What a computed antibody interface asks for on a bacterial sugar-transporter subunit

The target is PTS sugar transporter subunit IIB from Aerococcus christensenii, and the binder is an antibody Fv, a heavy and a light variable domain. Every structure and every binding effect described here was computed; none was measured in the laboratory.

Target sequence: MIHIILACAAGMSTSMLVTQMQKAAKTQEEEVSIRAISTSEIDHVVATEKVDLILLGPQVKYQEKTIKERVQSQGVPVAVIAMSDYGRMDGKAVLKAALQMIKG
Starting design: VH: EVQLVESGGGLVQPGGSLRLSCAASGFTFSDYNMVWVRQAPGKGLEWVAFIDYDGRSKYYADTMKGRFTISRDNSKNTLYLQMNSLRAEDTAVYYCTRIEGVHNALDVWGQGTLVTVSS VL: DIQMTQSPSSLSASVGDRVTITCSASSSVTLIYWYQQKPGKSPKPWIYRDWSLYSGVPSRFSGSGSGTDFTLTISSLQPEDFATYYCQHYGDTGMTFGQGTKVEIK

Predicted complex (target, then binder):
């Protein structure tokens, strides 16, 4: 099972994006765990759970370099969700990009 | 058939409390974010509260903060709205509705339950 | 939060008329939704993402707009179209409906 973490500023839009990604994963029959956390929870989650990818919301893009450095020792990739995909709440596109990053 | 059925409305005095329920059927309730929307007699639609699919994230309209609590029990396929410190301006039909997972429209609405706050 | 103002608040029109309803946002928005509500009934989704018709919505309905100004148009009004129409937007921590536009028979 692939484990994807969205780390965003808290928001209703994030919950809606997560449910769209989950729906897309079920439709494509992908075994994926997708959930959202705040950026302050990243270190704890990466230390205690399996994480295959961290996706950052565009509003926290300014933290990307710092977050990559903090999780580098665990080998967890970090990427920022494209602004256009986030603004349209396009969970299918976000999932597709995430899976390409994980599977290669 | 996808259905939402509200219950628990009624007449209550100002300062009183009510708990609304919304029974869901015909879909996997735990996959959906849920919303309460109200409509005062002769007035427009007003958003009340939002809860995400697993109950971890909740948001309220400013006028309801501190007085209303949205919750869900996914094992019972039921959405709740606890309303405390009720005021006359809370008199409305209360709808539960779901956010569908492809386009984010409020696609399924219950029939509504009337709450009347009067002395 | 972004406020949504609909115009007009109500209108009277005859069957066959072209009807335009506007929804203006207090600042730029990407997506809006439209709902139809008949008296004594629950709202129904009508137009999503400002342009696409929900399942079962007649092709005489259309949506358009961008930025702050959005429209719902009925090309030839039919008796079953007499209802109140609401626009809606999702913000970061809440959602907003317009106040509604009531379409009445003349």
């Amino acid at each position: 099972m692939i484990h994807i973490i969205l780390a965003c500023a808290a928001g209703m839009s994030t919950s809606m994006l997560v449910t769209q990604m989950q729906k897309a994963a079920k439709t494509q029959e992908e075994e994926v765990s997708i959930r959202a956390i705040s950026t302050s929870e990243i270190d704890h989650v990466v230390a205690t759970e399996k994480v295959d990818l961290i996706l950052l919301g565009p509003q926290v893009k300014y933290q990307e370099k710092t977050i990559k450095e903090r999780v580098q020792s665990q080998g967890v990739p970090v990427a920022v969700i494209a602004m256009s995909d986030y603004g349209r709440m396009d969970g299918k596109a976000v999932l597709k990009a995430a899976l390409q990053m994980i599977k290669g | 058939e996808v259905q939402l059925v509200e219950s628990g409305g009624g007449l209550v005095q100002p300062g009183g409390s009510l708990r609304l329920s919304c029974a869901a059927s015909g879909f996997t309730f735990s996959d959906y974010n849920m919303v309460w929307v109200r409509q005062a007699p002769g007035k427009g639609l007003e958003w009340v509260a939002f809860i995400d699919y697993d109950g971890r994230s909740k948001y309220y309209a400013d006028t309801m903060k501190g007085r209303f609590t949205i919750s869900r029990d996914n094992s019972k396929n039921t959405l709740y709205l606890q309303m405390n410190s009720l005021r006359a301006e809370d008199t409305a039909v209360y709808y539960c509705t779901r956010i569908e997972g492809v386009h984010n429209a409020l696609d399924v609405w219950g029939q509504g339950t009337l709450v009347t706050v009067s002395s | 939060d972004i406020q949504m103002t609909q115009s007009p608040s109500s209108l009277s029109a005859s069957v066959g008329d072209r009807v335009t309803i506007t929804c203006s946002a207090s600042s730029s928005v990407t997506l809006i939704y439209w709902y139809q509500q008949k008296p004594g009934k629950s709202p129904k989704p009508w137009i999503y993402r400002d342009w696409s018709l929900y399942s079962g919505v007649p092709s005489r309905f259309s949506g358009s707009g961008s930025g702050t100004d959005f429209t719902l148009t009925i090309s030839s009004l039919q008796p079953e179209d007499f209802a109140t129409y609401y626009c809606q937007h999702y913000g970061d921590t809440g959602m907003t409906f317009g106040q509604g536009t009531k379409v009445e028979i003349k």

Residues are numbered sequentially along each chain. The site on the target is built mostly from helices. Met12 and Met16 give it a greasy center, with Thr19, Gln20 and Gln22 further along, and Gly87, Arg88 and Met89 form another edge. Lys23, Lys26, Arg35 and Arg88 make the surface rich in positive charge. In the starting design, the heavy chain covered the methionines and the polar helix, while the light chain reached Met12 and the Arg88 edge.

Each trial below was compared with the reference, the best design up to that point. Mutations were carried forward only where the text says that the reference changed.

The first trial put alanine in place of heavy Tyr53 and glutamine in place of light Leu31. Tyr53, in CDR-H2, lay over the target's Val18, Thr19 and Gln22 and hydrogen-bonded to Gln22; Leu31, in CDR-L1, rested against Arg88. Predicted affinity for the target was lower than the reference's. Ala53 kept only a slight touch on Thr19, and Gln31 lost its packing on Arg88. Probably the smaller and more polar replacements left too much surface uncovered, though the pair can't be separated.

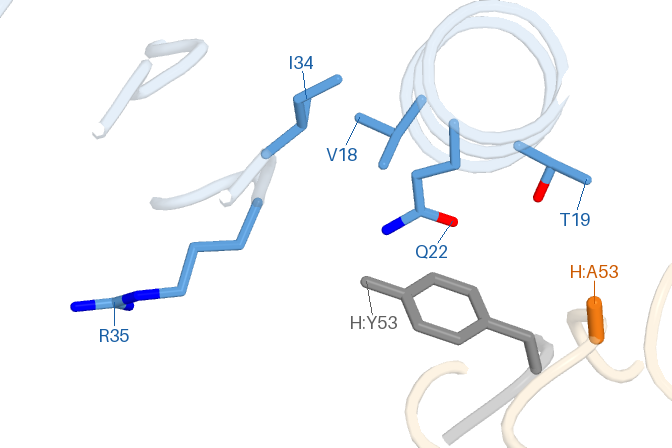
Close-up of alanine in place of heavy Tyr53 near the target's Val18, Thr19, Gln22, Ile34 and Arg35, with the old side chain gray, the new one orange and the target's residues blue. The close-ups each come from a single predicted structure, whose polar contacts are dashed; the description keeps to bonds found in a majority of the models.

The second trial put isoleucine in place of heavy Asp31 and arginine in place of light Gly91. Asp31, in CDR-H1, formed a salt bridge with the target's Lys26; Gly91, in CDR-L3, sat lightly beside Met12 and Ser13. This variant would bind the target much worse, probably. The model found no arrangement it could trust, so there are no new contacts to read. Isoleucine cannot pair with a lysine's charge, and a bulky arginine where glycine had been may also have hurt.

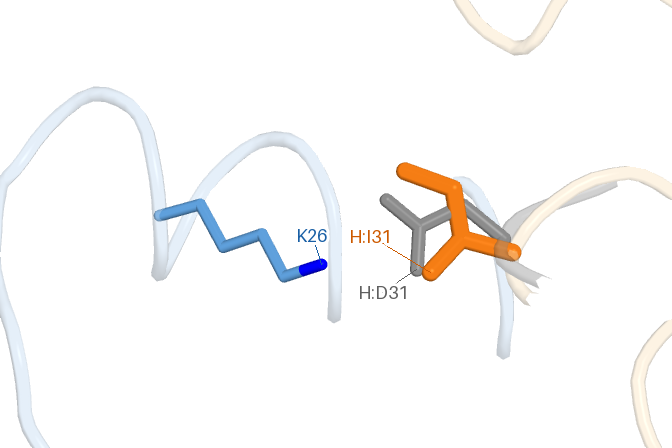
Close-up of isoleucine in place of heavy Asp31, laid onto the earlier design's pose, near the target's Lys26.

Next came serine in place of heavy Asn33 and phenylalanine in place of heavy Tyr59. Asn33, in CDR-H1, hydrogen-bonded to the target's Thr19. Tyr59, in CDR-H2, lay against Gly11 and Met12 and hydrogen-bonded to the backbone of Gly11. The double mutant was likely a poorer binder than the reference. Phe59 kept the packing but, having no hydroxyl, lost the hydrogen bond, and Ser33 made only a faint contact with Thr19. Two lost polar links are a plausible cause.

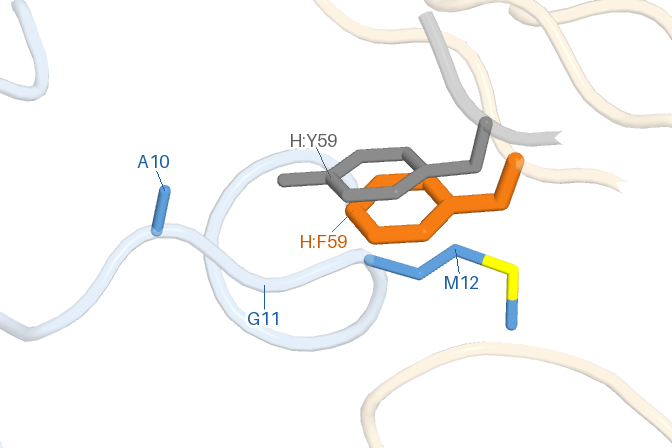
Close-up of phenylalanine in place of heavy Tyr59 near the target's Ala10, Gly11 and Met12.

The fourth trial put threonine in place of heavy Asn104 and serine in place of light Tyr90. Asn104, in CDR-H3, lay on the target's Met16 and Gln20; Tyr90, in CDR-L3, covered Met12, Met16 and Met89. Following the two mutations, the modelled complex showed impaired binding. Thr104 held the same two neighbors, whereas Ser90 kept only a light touch on Met16. The contacts point toward the lost aromatic cover over three methionines, without proving it.

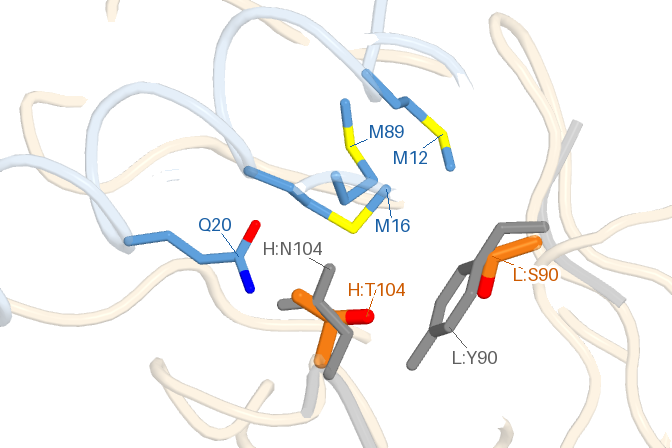
Close-up of threonine in place of heavy Asn104 and serine in place of light Tyr90 near the target's Met12, Met16, Gln20 and Met89.

The fifth trial returned to heavy Tyr53, now with glutamate, and put leucine in place of heavy Asn104. The tyrosine had spanned Val18, Thr19 and Gln22, and the asparagine had touched Met16 and Gln20. Judged against the reference, the pair was predicted to confer no real change in binding, and the reference stayed as it was. Glu53 met only Thr19, by contact and a hydrogen bond, while Leu104 lay on Gln20 and Met89. Losses in one place may have been offset by gains in another.

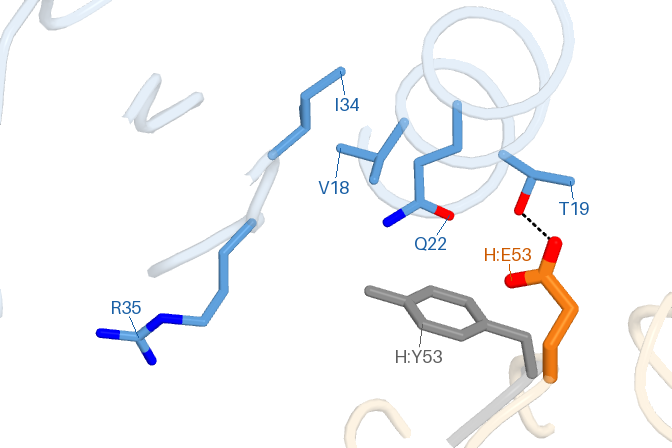
Close-up of glutamate in place of heavy Tyr53 near the target's Val18, Thr19, Gln22, Ile34 and Arg35.

The sixth trial put lysine in place of heavy Tyr53 and asparagine in place of light Asp92. Asp92, in CDR-L3, was joined backbone to backbone with the target's Met12. Predicted affinity came out lower than the reference's. Lys53 still hydrogen-bonded to Gln22 and touched Thr19, and Asn92 kept the backbone link, but heavy Asp31 lost its salt bridge with Lys26. Both mutations made the binder more positive, which probably suits a positively charged surface poorly.

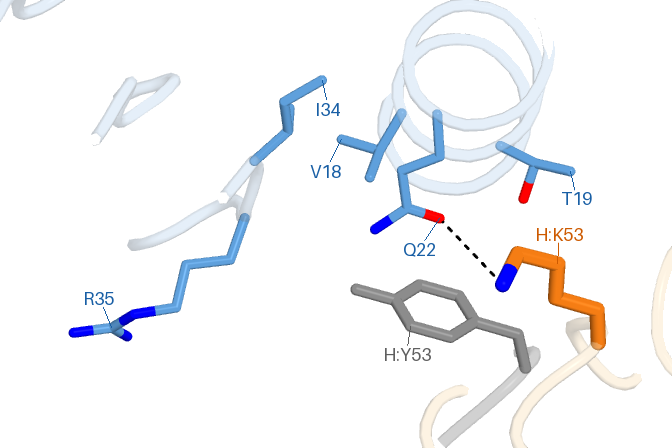
Close-up of lysine in place of heavy Tyr53 near the target's Val18, Thr19, Gln22, Ile34 and Arg35.

Two CDR-H2 positions changed next: tryptophan in place of heavy Phe50 and asparagine in place of heavy Tyr59. Phe50 rested on the target's Met12 and Ser15, beside Tyr59 on Gly11 and Met12. This variant would probably bind much worse than the reference. Again no reliable pose emerged. Tryptophan may be too large for the space phenylalanine filled, and asparagine lacks tyrosine's aromatic ring; which mattered more is unknown.

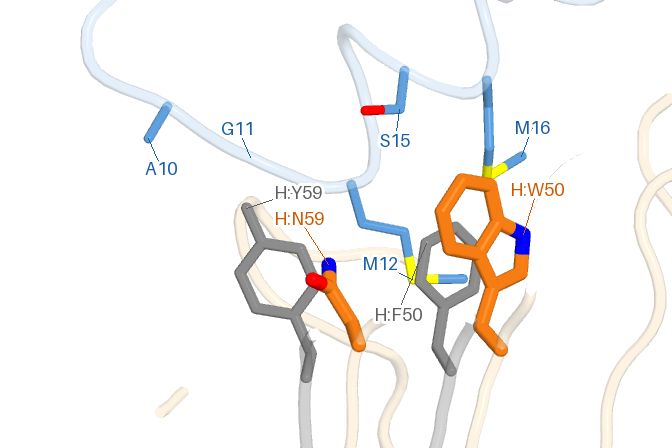
Close-up of tryptophan in place of heavy Phe50 and asparagine in place of heavy Tyr59 near the target's Ala10, Gly11, Met12, Ser15 and Met16.

The eighth trial put asparagine in place of heavy Asp52 and serine in place of heavy Asn104. Asp52, in CDR-H2, grazed the target's Ser15, while Asn104 lay on Met16 and Gln20. The result was likely a poorer binder than the reference. Asn52 sat much as the aspartate had, and Ser104 hydrogen-bonded to Gln20 but no longer covered Met16. The shorter serine, the lost negative charge, or both could be responsible.

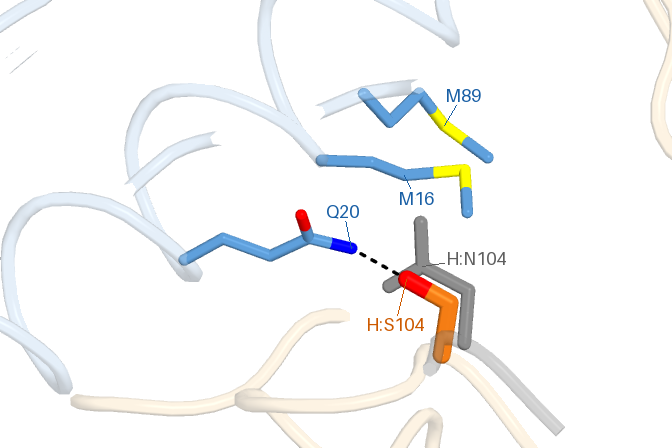
Close-up of serine in place of heavy Asn104 near the target's Met16, Gln20 and Met89.

The ninth trial put serine in place of heavy Tyr59 and proline in place of light Arg49. Arg49, in CDR-L2, hydrogen-bonded to the backbone of the target's Arg88, and Tyr59 held Gly11 and Met12. Following these mutations, the complex was predicted to show severely impaired binding, with no dependable pose. Serine is too small to replace the tyrosine's packing, and proline's side chain cannot form arginine's hydrogen bond, so both ends of the interface were probably weakened.

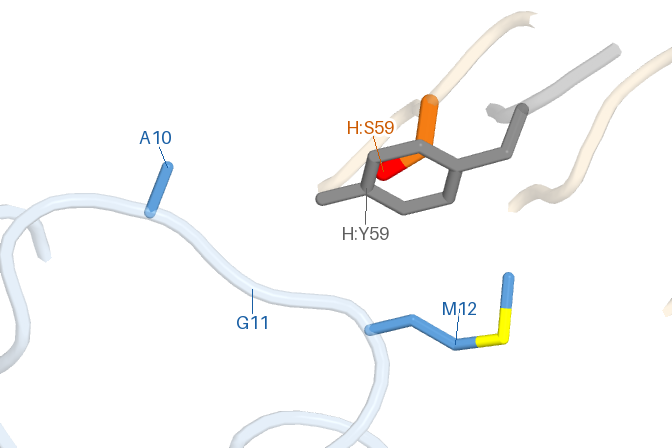
Close-up of serine in place of heavy Tyr59 near the target's Ala10, Gly11 and Met12.

The tenth trial put tyrosine in place of heavy Arg56 and methionine in place of heavy Asn104. Arg56, in CDR-H2, sat close to the target's Arg35, like charge near like. Judged against the reference, the pair was predicted to confer diminished binding. Yet Tyr56 gained contact with Ile37 and a hydrogen bond to Glu41, and Met104 covered Met16, Gln20 and Met89. Heavy Tyr53, meanwhile, lost its hold on Val18 and Thr19. The local contacts alone don't explain the drop.

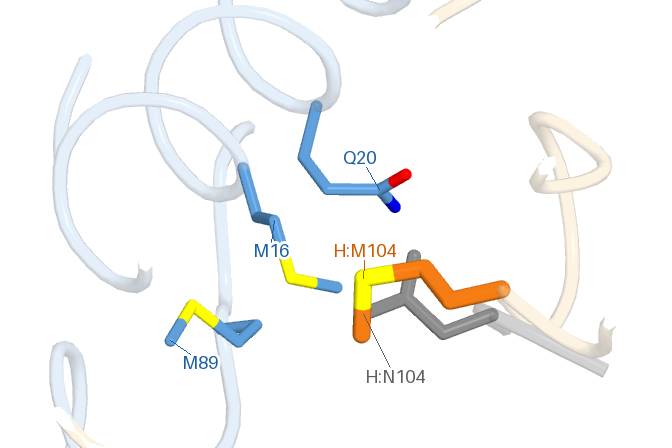
Close-up of methionine in place of heavy Asn104 near the target's Met16, Gln20 and Met89.

The eleventh trial put phenylalanine in place of heavy Tyr53 and tyrosine in place of light Arg49. The first tests the ring at 53 without its hydroxyl; the second alters the side chain that reached the backbone of Arg88. Predicted affinity was far lower than the reference's. Phe53 touched only Gln22 and lost the hydrogen bond there, while Tyr49 still bonded to the backbone of Arg88. The missing hydroxyl may contribute, but the contacts don't account for so large a fall.

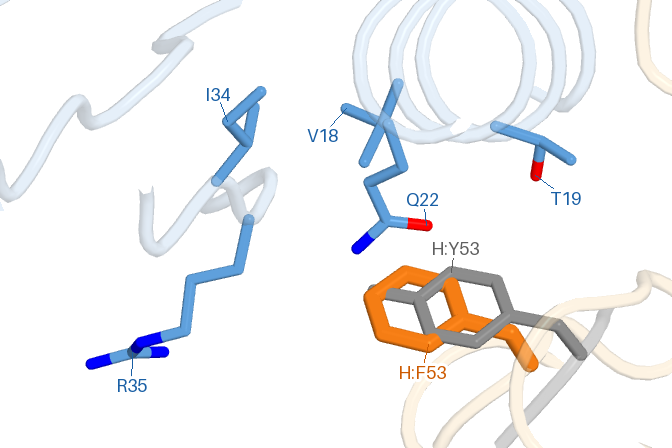
Close-up of phenylalanine in place of heavy Tyr53 near the target's Val18, Thr19, Gln22, Ile34 and Arg35.

The twelfth trial put methionine in place of heavy Tyr53 and threonine in place of heavy Ile99. Ile99, in CDR-H3, rested on the target's Met16. This variant would bind the target worse, probably. Met53 kept only Thr19, and Thr99 made just a light contact with Met16. Threonine is more polar than isoleucine, so it likely suits a methionine less well, and methionine cannot supply tyrosine's hydrogen bond to Gln22.

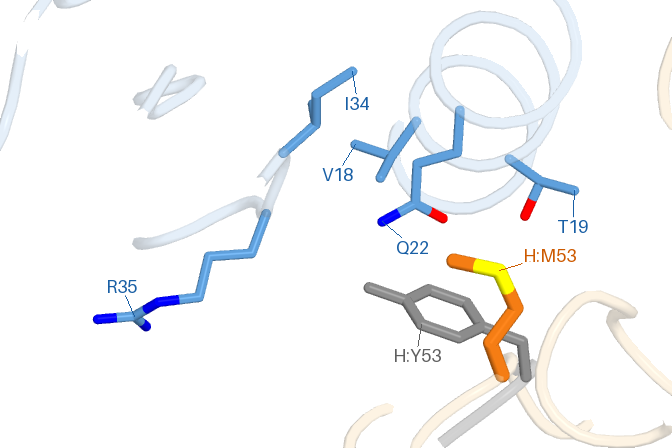
Close-up of methionine in place of heavy Tyr53 near the target's Val18, Thr19, Gln22, Ile34 and Arg35.

The thirteenth trial put phenylalanine in place of heavy Asn33 and valine in place of light Tyr90. The asparagine had hydrogen-bonded to Thr19, and the tyrosine had covered the three methionines. The variant was likely a far poorer binder than the reference, and the model settled on no convincing pose. Phenylalanine cannot make the asparagine's hydrogen bond, and valine offers much less surface than tyrosine.

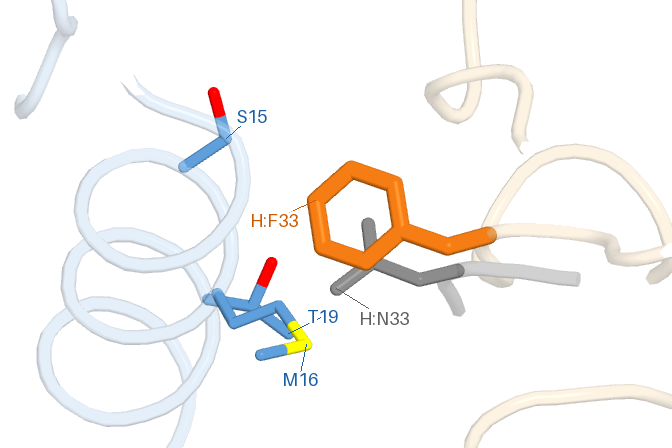
Close-up of phenylalanine in place of heavy Asn33 near the target's Ser15, Met16 and Thr19.

The fourteenth trial put phenylalanine in place of light Thr30 and glutamate in place of light Asp92. Thr30, in CDR-L1, only brushed the target's Gly87; Asp92 held Met12 through the backbone. Following the two mutations, the modelled complex showed improved binding, and this design became the new reference. Phe30 lay across Ser84, Gly87 and Arg88. Glu92 kept the backbone link and added hydrogen bonds to Gln59 and Tyr86, perhaps because its side chain is longer. The credit remains shared.

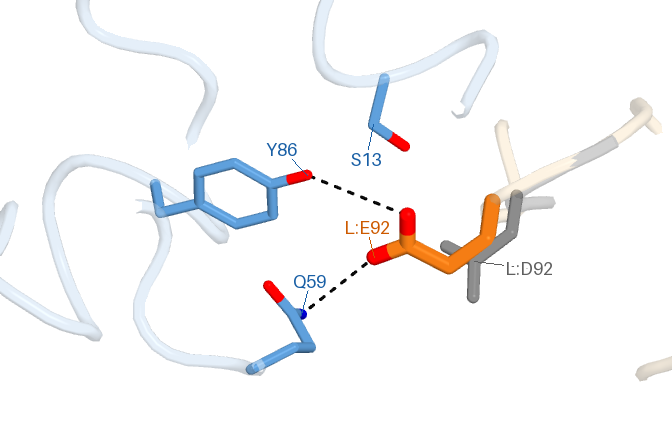
Close-up of glutamate in place of light Asp92 near the target's Ser13, Gln59 and Tyr86.

Against that new reference, the next trial put phenylalanine in place of heavy Asn33 again, this time with leucine in place of light Met95. Met95, in CDR-L3, lay on the target's Met12. Judged against the reference, the pair was predicted to confer diminished binding. Leu95 kept its contact, and Phe33 lay on Met16 and Thr19, but the hydrogen bond to Thr19 was gone, as were heavy-chain contacts with Ser15 and Gln20. The added greasy surface probably did not repay those losses.

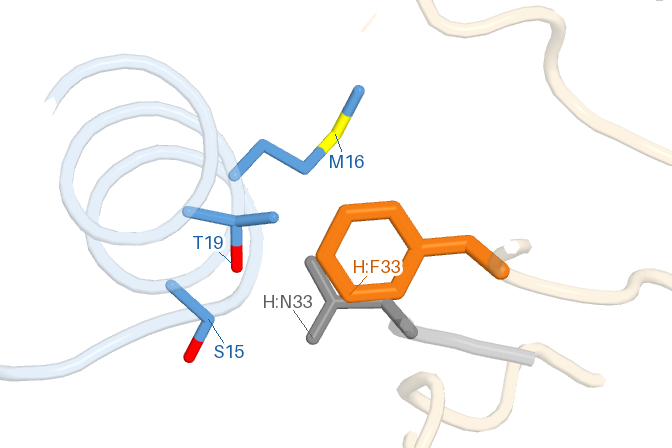
Close-up of phenylalanine in place of heavy Asn33 near the target's Ser15, Met16 and Thr19.

The sixteenth trial put leucine in place of heavy Tyr59 and serine in place of heavy Ile99. Tyr59 still served Gly11 and Met12, and Ile99 still covered Met16. Predicted affinity was far lower than the reference's, and no trustworthy pose was found. Leucine is greasy but cannot hydrogen-bond through its side chain, and serine is small and polar where isoleucine had met a methionine. Either could have done harm.

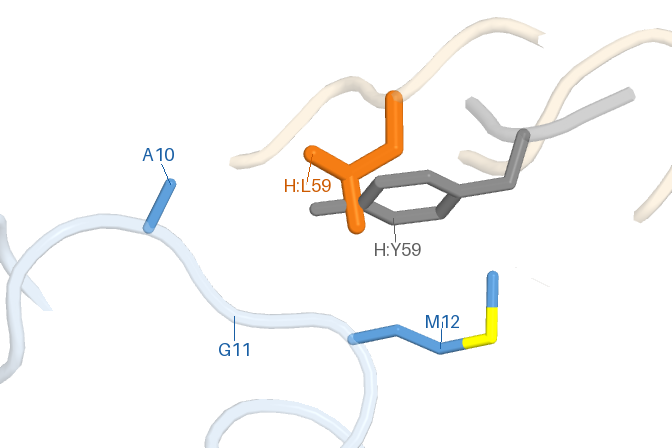
Close-up of leucine in place of heavy Tyr59 near the target's Ala10, Gly11 and Met12.

The seventeenth trial put glutamate in place of heavy Asp31 and phenylalanine in place of light Leu31. The aspartate paired with the target's Lys26, and the leucine rested on Arg88. This variant would bind the target better, probably, and it replaced the reference. Glu31 preserved the salt bridge, while Phe31 covered Met89 as well as Arg88. The larger aromatic surface is a likely contributor, though the glutamate may have helped too.

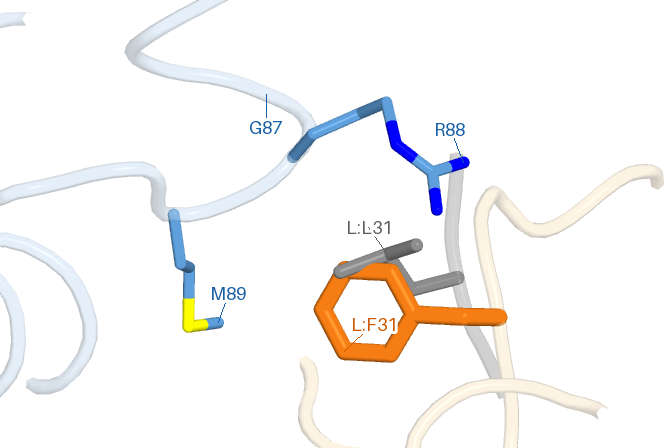
Close-up of phenylalanine in place of light Leu31 near the target's Gly87, Arg88 and Met89.

That last variant was the best design overall, with predicted binding far better than the starting design's. It carries four mutations: glutamate at heavy 31, phenylalanine at light 30 and 31, and glutamate at light 92.

Final design: VH: EVQLVESGGGLVQPGGSLRLSCAASGFTFSEYNMVWVRQAPGKGLEWVAFIDYDGRSKYYADTMKGRFTISRDNSKNTLYLQMNSLRAEDTAVYYCTRIEGVHNALDVWGQGTLVTVSS VL: DIQMTQSPSSLSASVGDRVTITCSASSSVFFIYWYQQKPGKSPKPWIYRDWSLYSGVPSRFSGSGSGTDFTLTISSLQPEDFATYYCQHYGETGMTFGQGTKVEIK

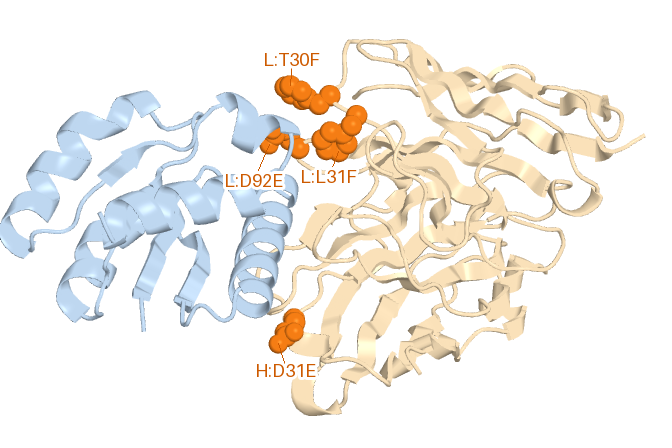
The whole final complex, with the target pale blue, the binder pale orange, and the side chains that differ from the start shown as orange spheres.

What does this target want from a binder? Over Met12 and Met16, the predictions favor keeping heavy Phe50, heavy Ile99 and light Tyr90, which supply greasy or aromatic cover; no replacement tried at these positions helped. Heavy Tyr59 seems to need both its ring and its hydroxyl, since phenylalanine, leucine, asparagine and serine all came with losses. Along the polar helix, heavy Asn33 is best left alone, and so, on balance, is heavy Tyr53, where only glutamate broke even, alongside leucine at 104. Threonine, serine and methionine at heavy 104 also came with losses.

Near Lys26, an acid at heavy 31 is favored. At the Arg88 edge, the predictions favor aromatic side chains at light 30 and 31, with Arg49 kept beside them, and glutamate at light 92. The things to avoid are small or polar replacements over the methionines, extra positive charge facing this positive surface, and the loss of side chains that hydrogen-bond. Since every trial changed two residues at once, these are leanings for each position, not proofs.